Redesigning a minibinder against fungal prefoldin subunit 1

The target was prefoldin subunit 1 from fungi: MSMNNEALQKVFQEISQKKAFAEQQLVIVRQQKVARTREGRMLQLTASEVSSLPSDTKVYEGVGKMFVCTPIPDVQNRLKAESEALTKEMANLEKKEDYLEKTYTNSKNSLEQVLKGAS

The starting minibinder was: SDEREDDTLGLFRAPDDDGEPIVLVGPRRRLRAAESAPLVAVDDVVVPTLSDDPAERRRIFRAALAQ

Modelled complex:
Amino acid sequence: MSMNNEALQKVFQEISQKKAFAEQQLVIVRQQKVARTREGRMLQLTASEVSSLPSDTKVYEGVGKMFVCTPIPDVQNRLKAESEALTKEMANLEKKEDYLEKTYTNSKNSLEQVLKGAS
Amino acid sequence: SDEREDDTLGLFRAPDDDGEPIVLVGPRRRLRAAESAPLVAVDDVVVPTLSDDPAERRRIFRAALAQ
């Protein structure tokens, strides 16, 4: 199927913009995945530190600008909830990364087909 | 970013200077503030003082605890 030069230029520009957007978003998503992984390790370290405390230790949890005495099991439950939220966020980032990788690859292949058709 | 890591929960043990150490859990930005300021403990509440007047901080916290 042949297209005039203006139509080909528009198609090329649109696919090129889609590829560039996917590439930029991949950089951001991969940086976010690294950051969420680091946060998860920090939470696991904190959970380990709390678990190593004697059971009668007074622990003060941050509430606003204050720290309020809080039972160790409640602190542990909060740490667990935060870790589970990170796991869910990481799974969503992995899905976003997969979509963007497919978009990048499809856009790259489409640009190669357009260039072959123009030769 | 550093901002997300500042909100991540951490643990800080106040230095043990002949007393029982104070164990804090909270966002890391709050723990860093506690590291850089003297701590005032009243009943079940601990706060870093923002001034050299710990009596003022104790008064404010006692008023808050009475609620």
């Amino acid at each position: 199927m042949s297209m005039n030069n203006e139509a080909l230029q528009k198609v090329f520009q649109e696919i090129s913009q889609k590829k560039a957007f996917a590439e930029q978003q991949l950089v951001i998503v991969r940086q976010q995945k690294v950051a969420r992984t680091r946060e998860g390790r920090m939470l696991q370290l904190t959970a380990s530190e709390v678990s190593s405390l004697p059971s009668d230790t007074k622990v003060y949890e941050g509430v606003g600008k204050m720290f309020v005495c809080t039972p160790i099991p409640d602190v542990q439950n909060r740490l667990k909830a935060e870790s589970e939220a990170l796991t869910k966020e990481m799974a969503n980032l992995e899905k976003k990364e997969d979509y963007l990788e497919k978009t990048y690859t499809n856009s790259k292949n489409s640009l190669e087909q357009v260039l072959k058709g123009a030769s | 970013s550093d901002e997300r890591e500042d909100d991540t929960l951490g643990l800080f043990r106040a230095p043990d200077d002949d007393g029982e150490p104070i164990v804090l859990v909270g966002p890391r930005r709050r723990l860093r503030a506690a590291e850089s300021a003297p701590l005032v403990a009243v009943d079940d509440v601990v706060v870093p003082t923002l001034s050299d007047d710990p009596a003022e901080r104790r008064r404010i916290f006692r008023a808050a605890l009475a609620q």

All structures and binding effects here are model predictions, and experiments might show something different.

Round 1 made the substitutions R30L and L50F in the binder. R30, in helix 2, had hydrogen-bonded to the backbone of target G64, while loop residue L50 had no stable contact. Predicted affinity was essentially unchanged. L30 lay against target G62, K65 and F67, and F50 stayed off the interface. Nonpolar contact may have roughly compensated for the lost hydrogen bond. The starting design remained the parent sequence.

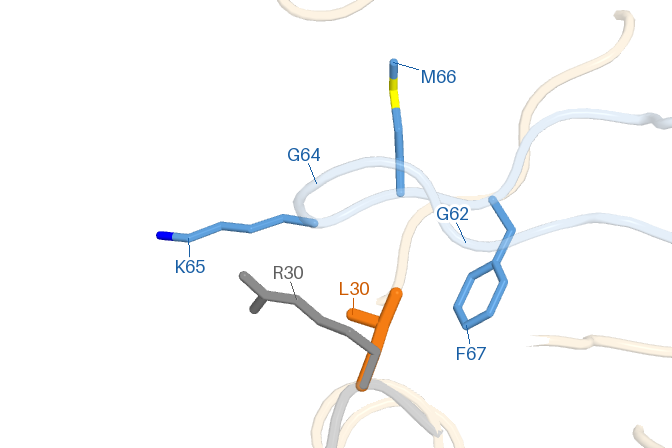
R30L near target G62, G64, K65 and F67, with the old side chain gray, the new one orange and target residues blue. Throughout, dashed lines are the polar contacts of just the one model drawn; only those that persist from model to model count as bonds in the text.

Round 2 combined E5S with R13H. E5, in helix 1, had formed a salt bridge with target R38 and rested on M42; R13, in strand 1, had grazed target S52 and L53. The modelled interface held about level, and neither substitution was kept. S5 only brushed target E39, while H13 hydrogen-bonded to target E49. Either the salt bridge was dispensable or gains elsewhere offset its loss.

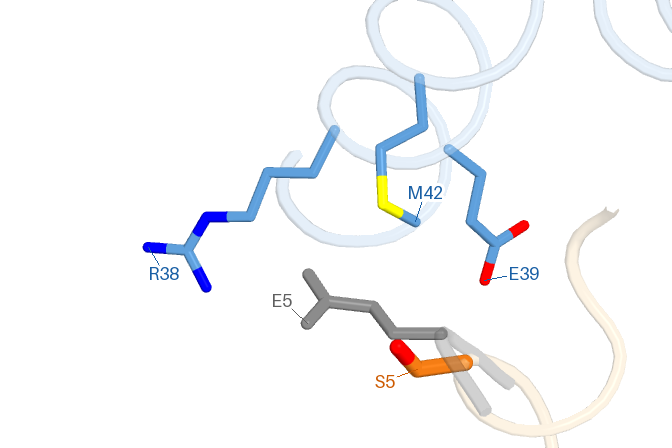
E5S beside target R38, E39 and M42.

Round 3 tried E5I, again replacing the partner of target R38, with D44A. Loop residue D44 had leaned on target C69 and bonded to it backbone to backbone. Predicted affinity fell. I5 touched target R38, E39 and M42 but could form no salt bridge, and A44 retained only the backbone bond. Either loss could have mattered.

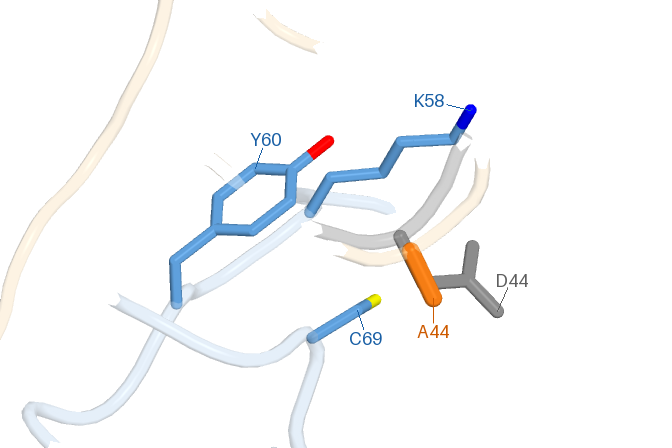
D44A with target K58, Y60 and C69.

In round 4, L31K replaced a helix 2 leucine that sat on target F67, and D44E lengthened the aspartate beside target C69. The modelled interface deteriorated sharply. No reliable binding arrangement emerged, so new contacts could not be read. Lysine is a poor substitute for leucine in a hydrophobic patch, although the glutamate may also have contributed.

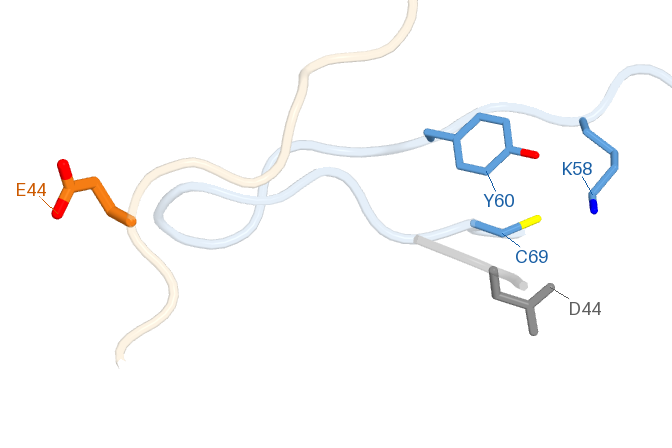
D44E near target K58, Y60 and C69, with the variant overlaid on the parent's pose.

Round 5 paired L11M with F61L. L11, in strand 1, had contacted target E49 and V50, and F61, in helix 3, had covered target M66. Predicted affinity was far lower, and the binder could not be placed with confidence. Both substitutions preserved hydrophobicity, so side-chain shape may matter at one or both sites.

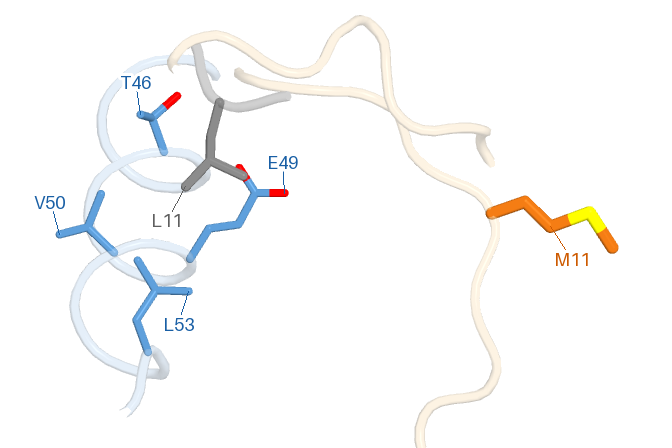
L11M near target T46, E49, V50 and L53, with the variant overlaid on the parent's pose.

Round 6 introduced E5D, shortening the side chain that reached target R38, and G10T, at a strand 1 glycine that skimmed target T46. Predicted affinity dropped steeply. D5 lost the salt bridge and sat near target E39, where like charges would repel. T10 made only glancing contact with target M42 and T46.

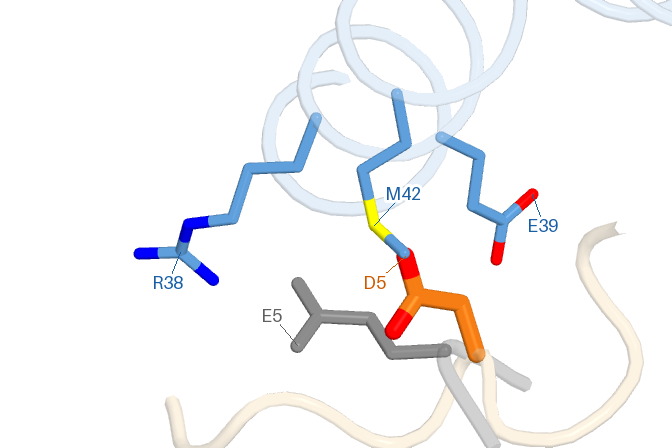
E5D among target R38, E39 and M42.

Round 7 repeated G10T near target T46, this time with E5M at the salt-bridging position. The modelled interface deteriorated relative to the parent sequence. M5 lay along target R38, E39 and M42, while T10 touched M42 and binder R28 lost its hold there. The decline was milder than in round 6, which differed only at position 5, so methionine seemed better tolerated than a short acid near target E39.

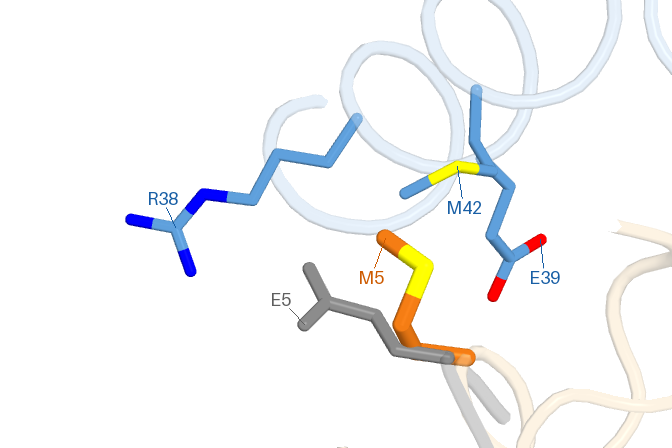
E5M alongside target R38, E39 and M42.

Round 8 brought together T8V and R30L. Loop residue T8 had rested on target M42 and L43, and R30 had bonded to the target G64 backbone. Predicted affinity stayed about the same. V8 kept threonine's contacts and added target E39, while L30 again met target G62, K65 and F67. Both nonpolar side chains appeared to fit, but the parent sequence was retained.

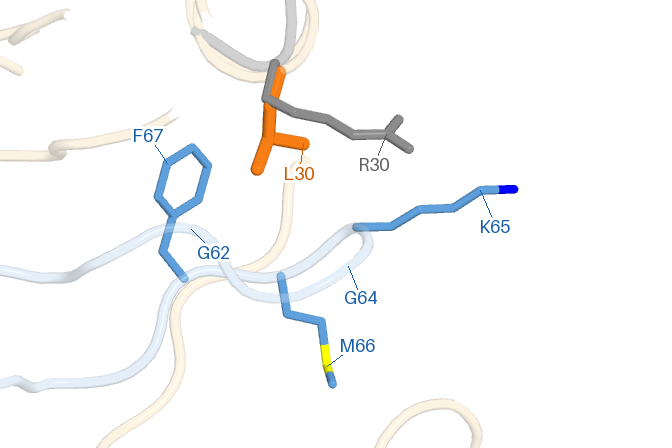
R30L with target G62, G64, K65 and F67.

Round 9 tested T8E, next to target M42 and L43, with V23I. V23, in strand 2, had nestled against target L53, T57 and V59 and paired its backbone with Y60. Predicted affinity fell a long way, and no dependable complex was obtained. Glutamate may have clashed chemically with its nonpolar neighbours, or isoleucine may have crowded the strand pairing.

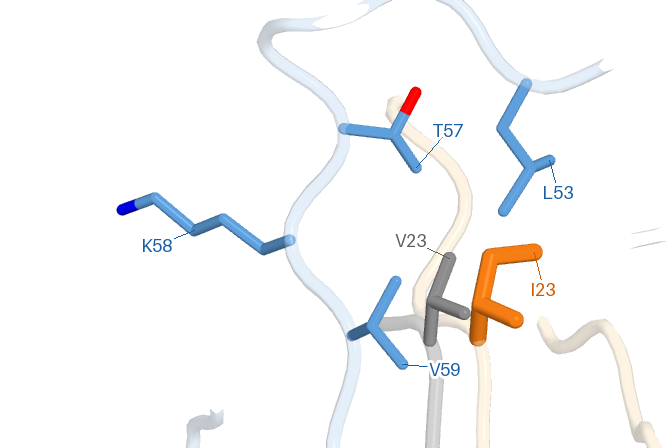
V23I near target L53, T57, K58 and V59.

The substitutions in round 10 were R4Q and L24P. R4, in helix 1, had formed salt bridges with target E39 and E89 despite lying against positively charged R36. L24, in strand 2, had contacted target Y60 and F67. The modelled interface deteriorated severely. The binder docked differently, with Q4 grazing target K65 and P24 grazing target E49. Proline lacks an amide hydrogen and distorts strands, so it plausibly disrupted the pairing, though losing the arginine could also have hurt.

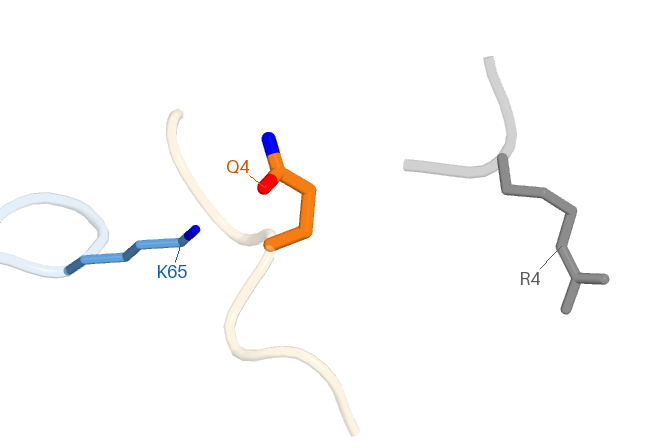
R4Q near target K65, with the old binder overlaid on the new pose.

Round 11 changed neighbours in strand 1 through L9Y and G10A. L9 had touched target L43 and L79 and made a backbone hydrogen bond to T46, which G10 just reached. Predicted affinity was lower. Y9 kept that bond and target L79, hydrogen-bonded to target E61 and met E82, but left L43. A10 added little. The new polar contact perhaps did not repay the lost hydrophobic fit; alternatively, position 10 may prefer glycine, since every variant replacing it declined.

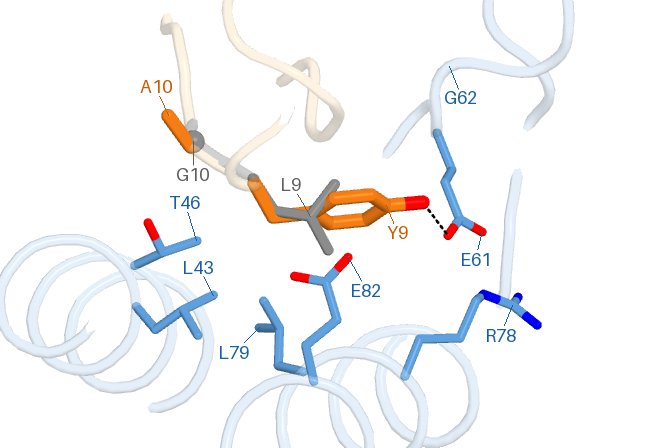
L9Y and G10A with target L43, T46, E61, L79 and E82.

Round 12 placed rings at two positions, with L24F facing target Y60 and F67, and R30H at the partner of target G64. Predicted affinity was much lower. F24 retained leucine's contacts, and H30 kept the hydrogen bond while touching target G64 and F67. However, binder L31 came away from target F67, and binder T8 and L11 also lost contacts. Crowding around F67 is possible, but the contacts do not clearly explain so large a fall.

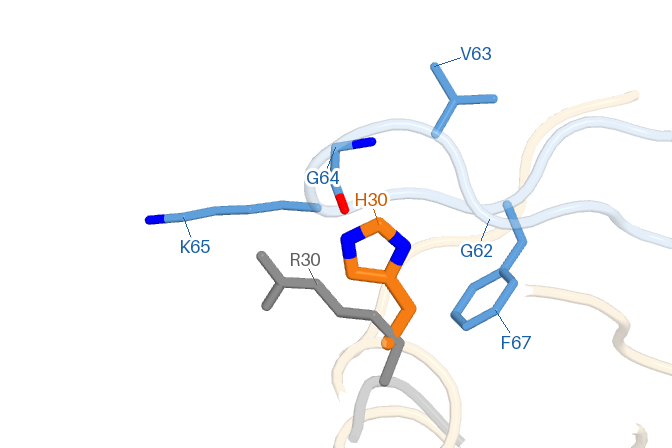
R30H near target G62, G64, K65 and F67.

Round 13 returned to T8V, over target M42 and L43, and added V42N at a strand 3 position without lasting target contact. Predicted affinity rose. V8 again extended to target E39, N42 made a hydrogen bond involving backbone with target Y60, and binder D43 gained a salt bridge to target K58. Binder D44 and V45 lost packing on target C69 and M66, respectively. The new polar links may have secured the edge of the target's sheet, though neither substitution was tested alone. Both entered the parent sequence.

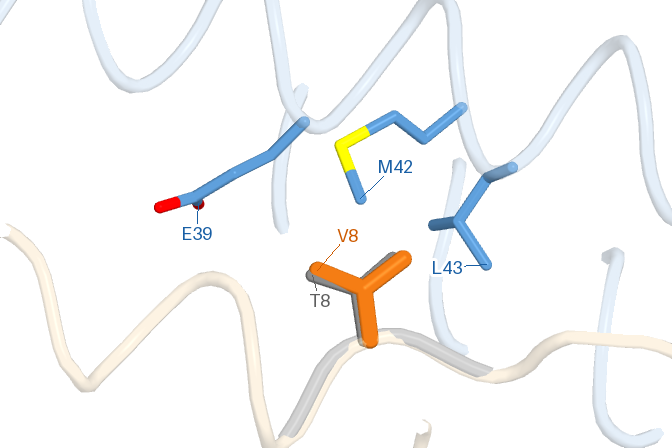
T8V against target E39, M42 and L43.

Round 14 applied R30L, at the arginine bonded to target G64, together with P38T, at a strand 3 proline with no persistent target contact. The modelled interface improved. L30 settled on target G62, K65 and F67, and binder V46 gained packing on F67, while T38 remained off the interface. Since R30L had appeared in neutral variants, the gain may have depended on the new background or on a more regular strand without proline. Both substitutions were carried forward.

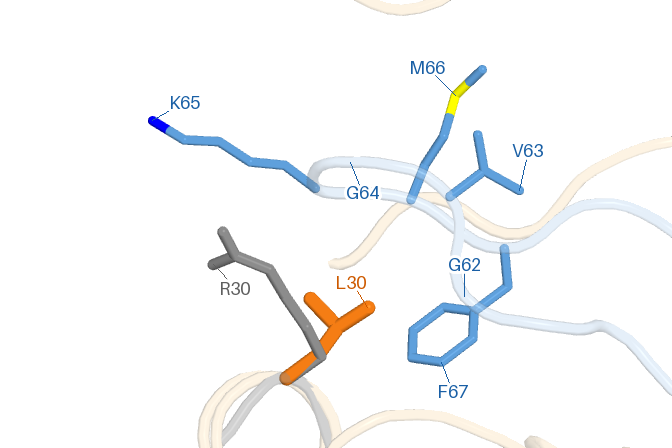
R30L beside target G62, G64, K65 and F67.

Round 15 made L11K and L65G. L11 had lain on target E49 and V50, and L65, in helix 3, had lightly touched target M66. Against the updated parent sequence, predicted affinity fell. K11 only skimmed target L53, forming no salt bridge with E49, and G65 had no stable contact. Lost hydrophobic packing is a likely cause, although glycine could also have loosened the helix.

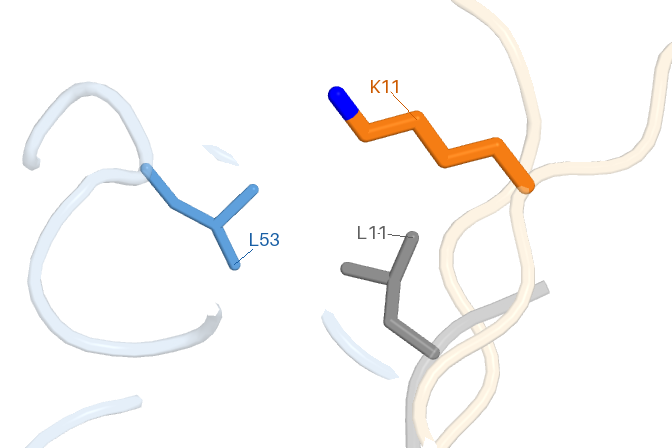
L11K near target L53, with the old binder overlaid on the new pose.

Round 16 combined V8E with D43L. V8 had covered target E39, M42 and L43, and loop residue D43 had held target K58 through a salt bridge and a backbone hydrogen bond. Predicted affinity was far lower, and the binder shifted. E8 bridged to target R38 but pressed against negatively charged E39 and left the hydrophobic pair, while binder L43 made no lasting contact. The new salt bridge apparently could not offset these costs.

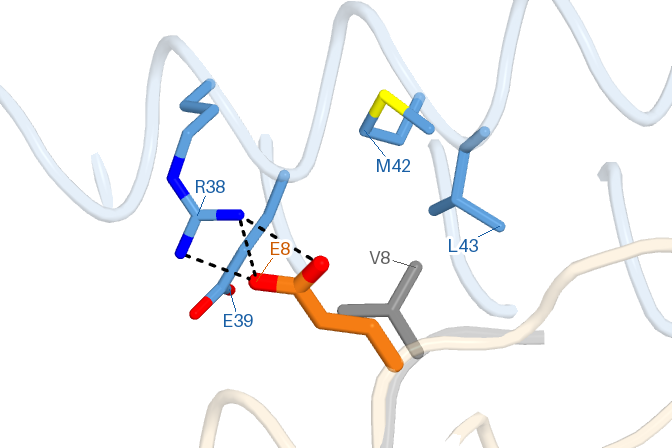
V8E with target R38, E39, M42 and L43.

Round 17 tried R4E and V25R. R4 had bridged to target E39 and E89; V25, in strand 2, had sat against target V59 and V75, its backbone paired with Y60 and G62. The modelled interface deteriorated greatly, leaving no trustworthy pose. Either substitution could account for this, since one would face an acid toward acids and the other would push a long, charged side chain into a hydrophobic site.

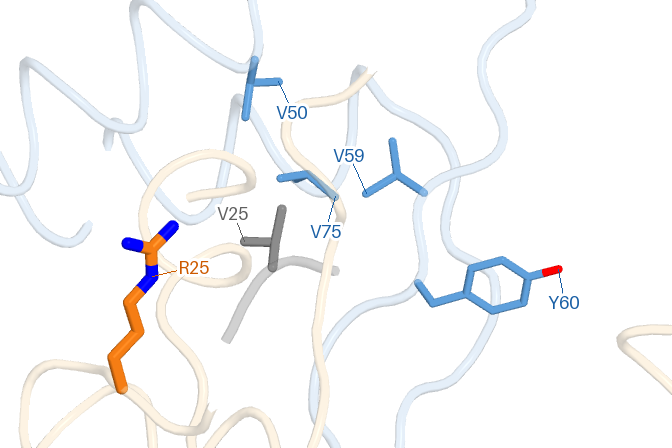
V25R near target V50, V59, Y60 and V75, with the variant overlaid on the parent's pose.

Round 18 paired I22L, at a strand 2 residue resting on target Y60, with D43V, at the partner of target K58. Predicted affinity fell sharply. L22 still touched Y60, but V43 lost its hold on the target, and binder E5 and V23 also shed contacts. Removal of the K58 salt bridge is the more visible explanation, though the isomer swap may have contributed.

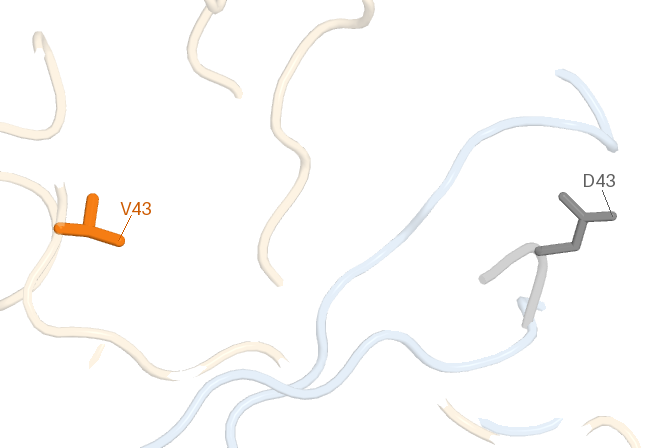
D43V, with the old binder overlaid on the new pose and no target residue close enough to draw.

Round 19 made L30R, restoring arginine where leucine met target G62, K65 and F67, and D43E, lengthening the acid paired with target K58. Predicted affinity was much lower. The binder moved, and neither new side chain held a steady contact. Arginine had been tolerated in earlier parents, whereas every variant replacing D43 declined steeply. This suggests that aspartate's length mattered as well as its charge, although position 43 was never changed alone.

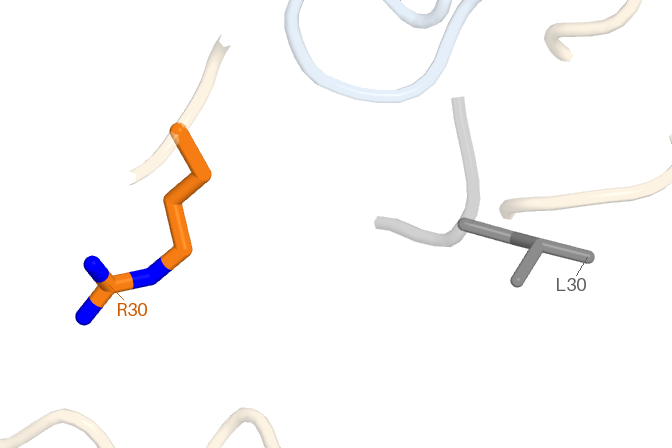
L30R, with the old binder overlaid on the new pose and no target residue near enough to show.

The best design came from round 14 and carried T8V, R30L, P38T and V42N. Its interface was modelled with confidence, and its predicted affinity was far higher than that of the starting design.

Its sequence was: SDEREDDVLGLFRAPDDDGEPIVLVGPRRLLRAAESATLVANDDVVVPTLSDDPAERRRIFRAALAQ

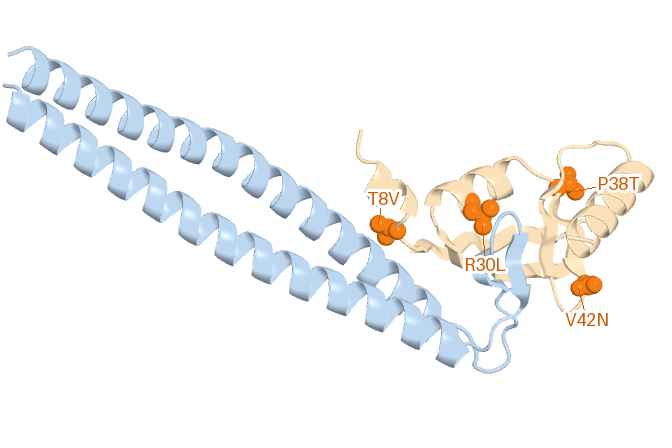
The final complex, with the target pale blue, the binder pale orange and side chains that differ from the start as orange spheres.

The predictions favor a binder that pairs its backbone with the target's strands: V23 and V25 with target Y60 and G62, and D44 and V46 with target C69 and F67. They favor compact aliphatic side chains around this pairing, with valines at binder positions 23 and 25 against target V59, I22 on target Y60, and leucines at 24, 30 and 31 around target F67. Along the target's helices, they favor binder V8 on target M42 and L43, L9 on target L79, and L11 on target V50.

The favored polar residues are binder R4 for target E39 and E89, N42 for target Y60, and D43 for target K58; E5 suits target R38 but appears less essential. The predictions argue against charges at the hydrophobic positions, acids crowding target E39, proline or extra bulk in strand 2, and replacing G10 or D43. Because substitutions always came in pairs, these preferences remain inferences.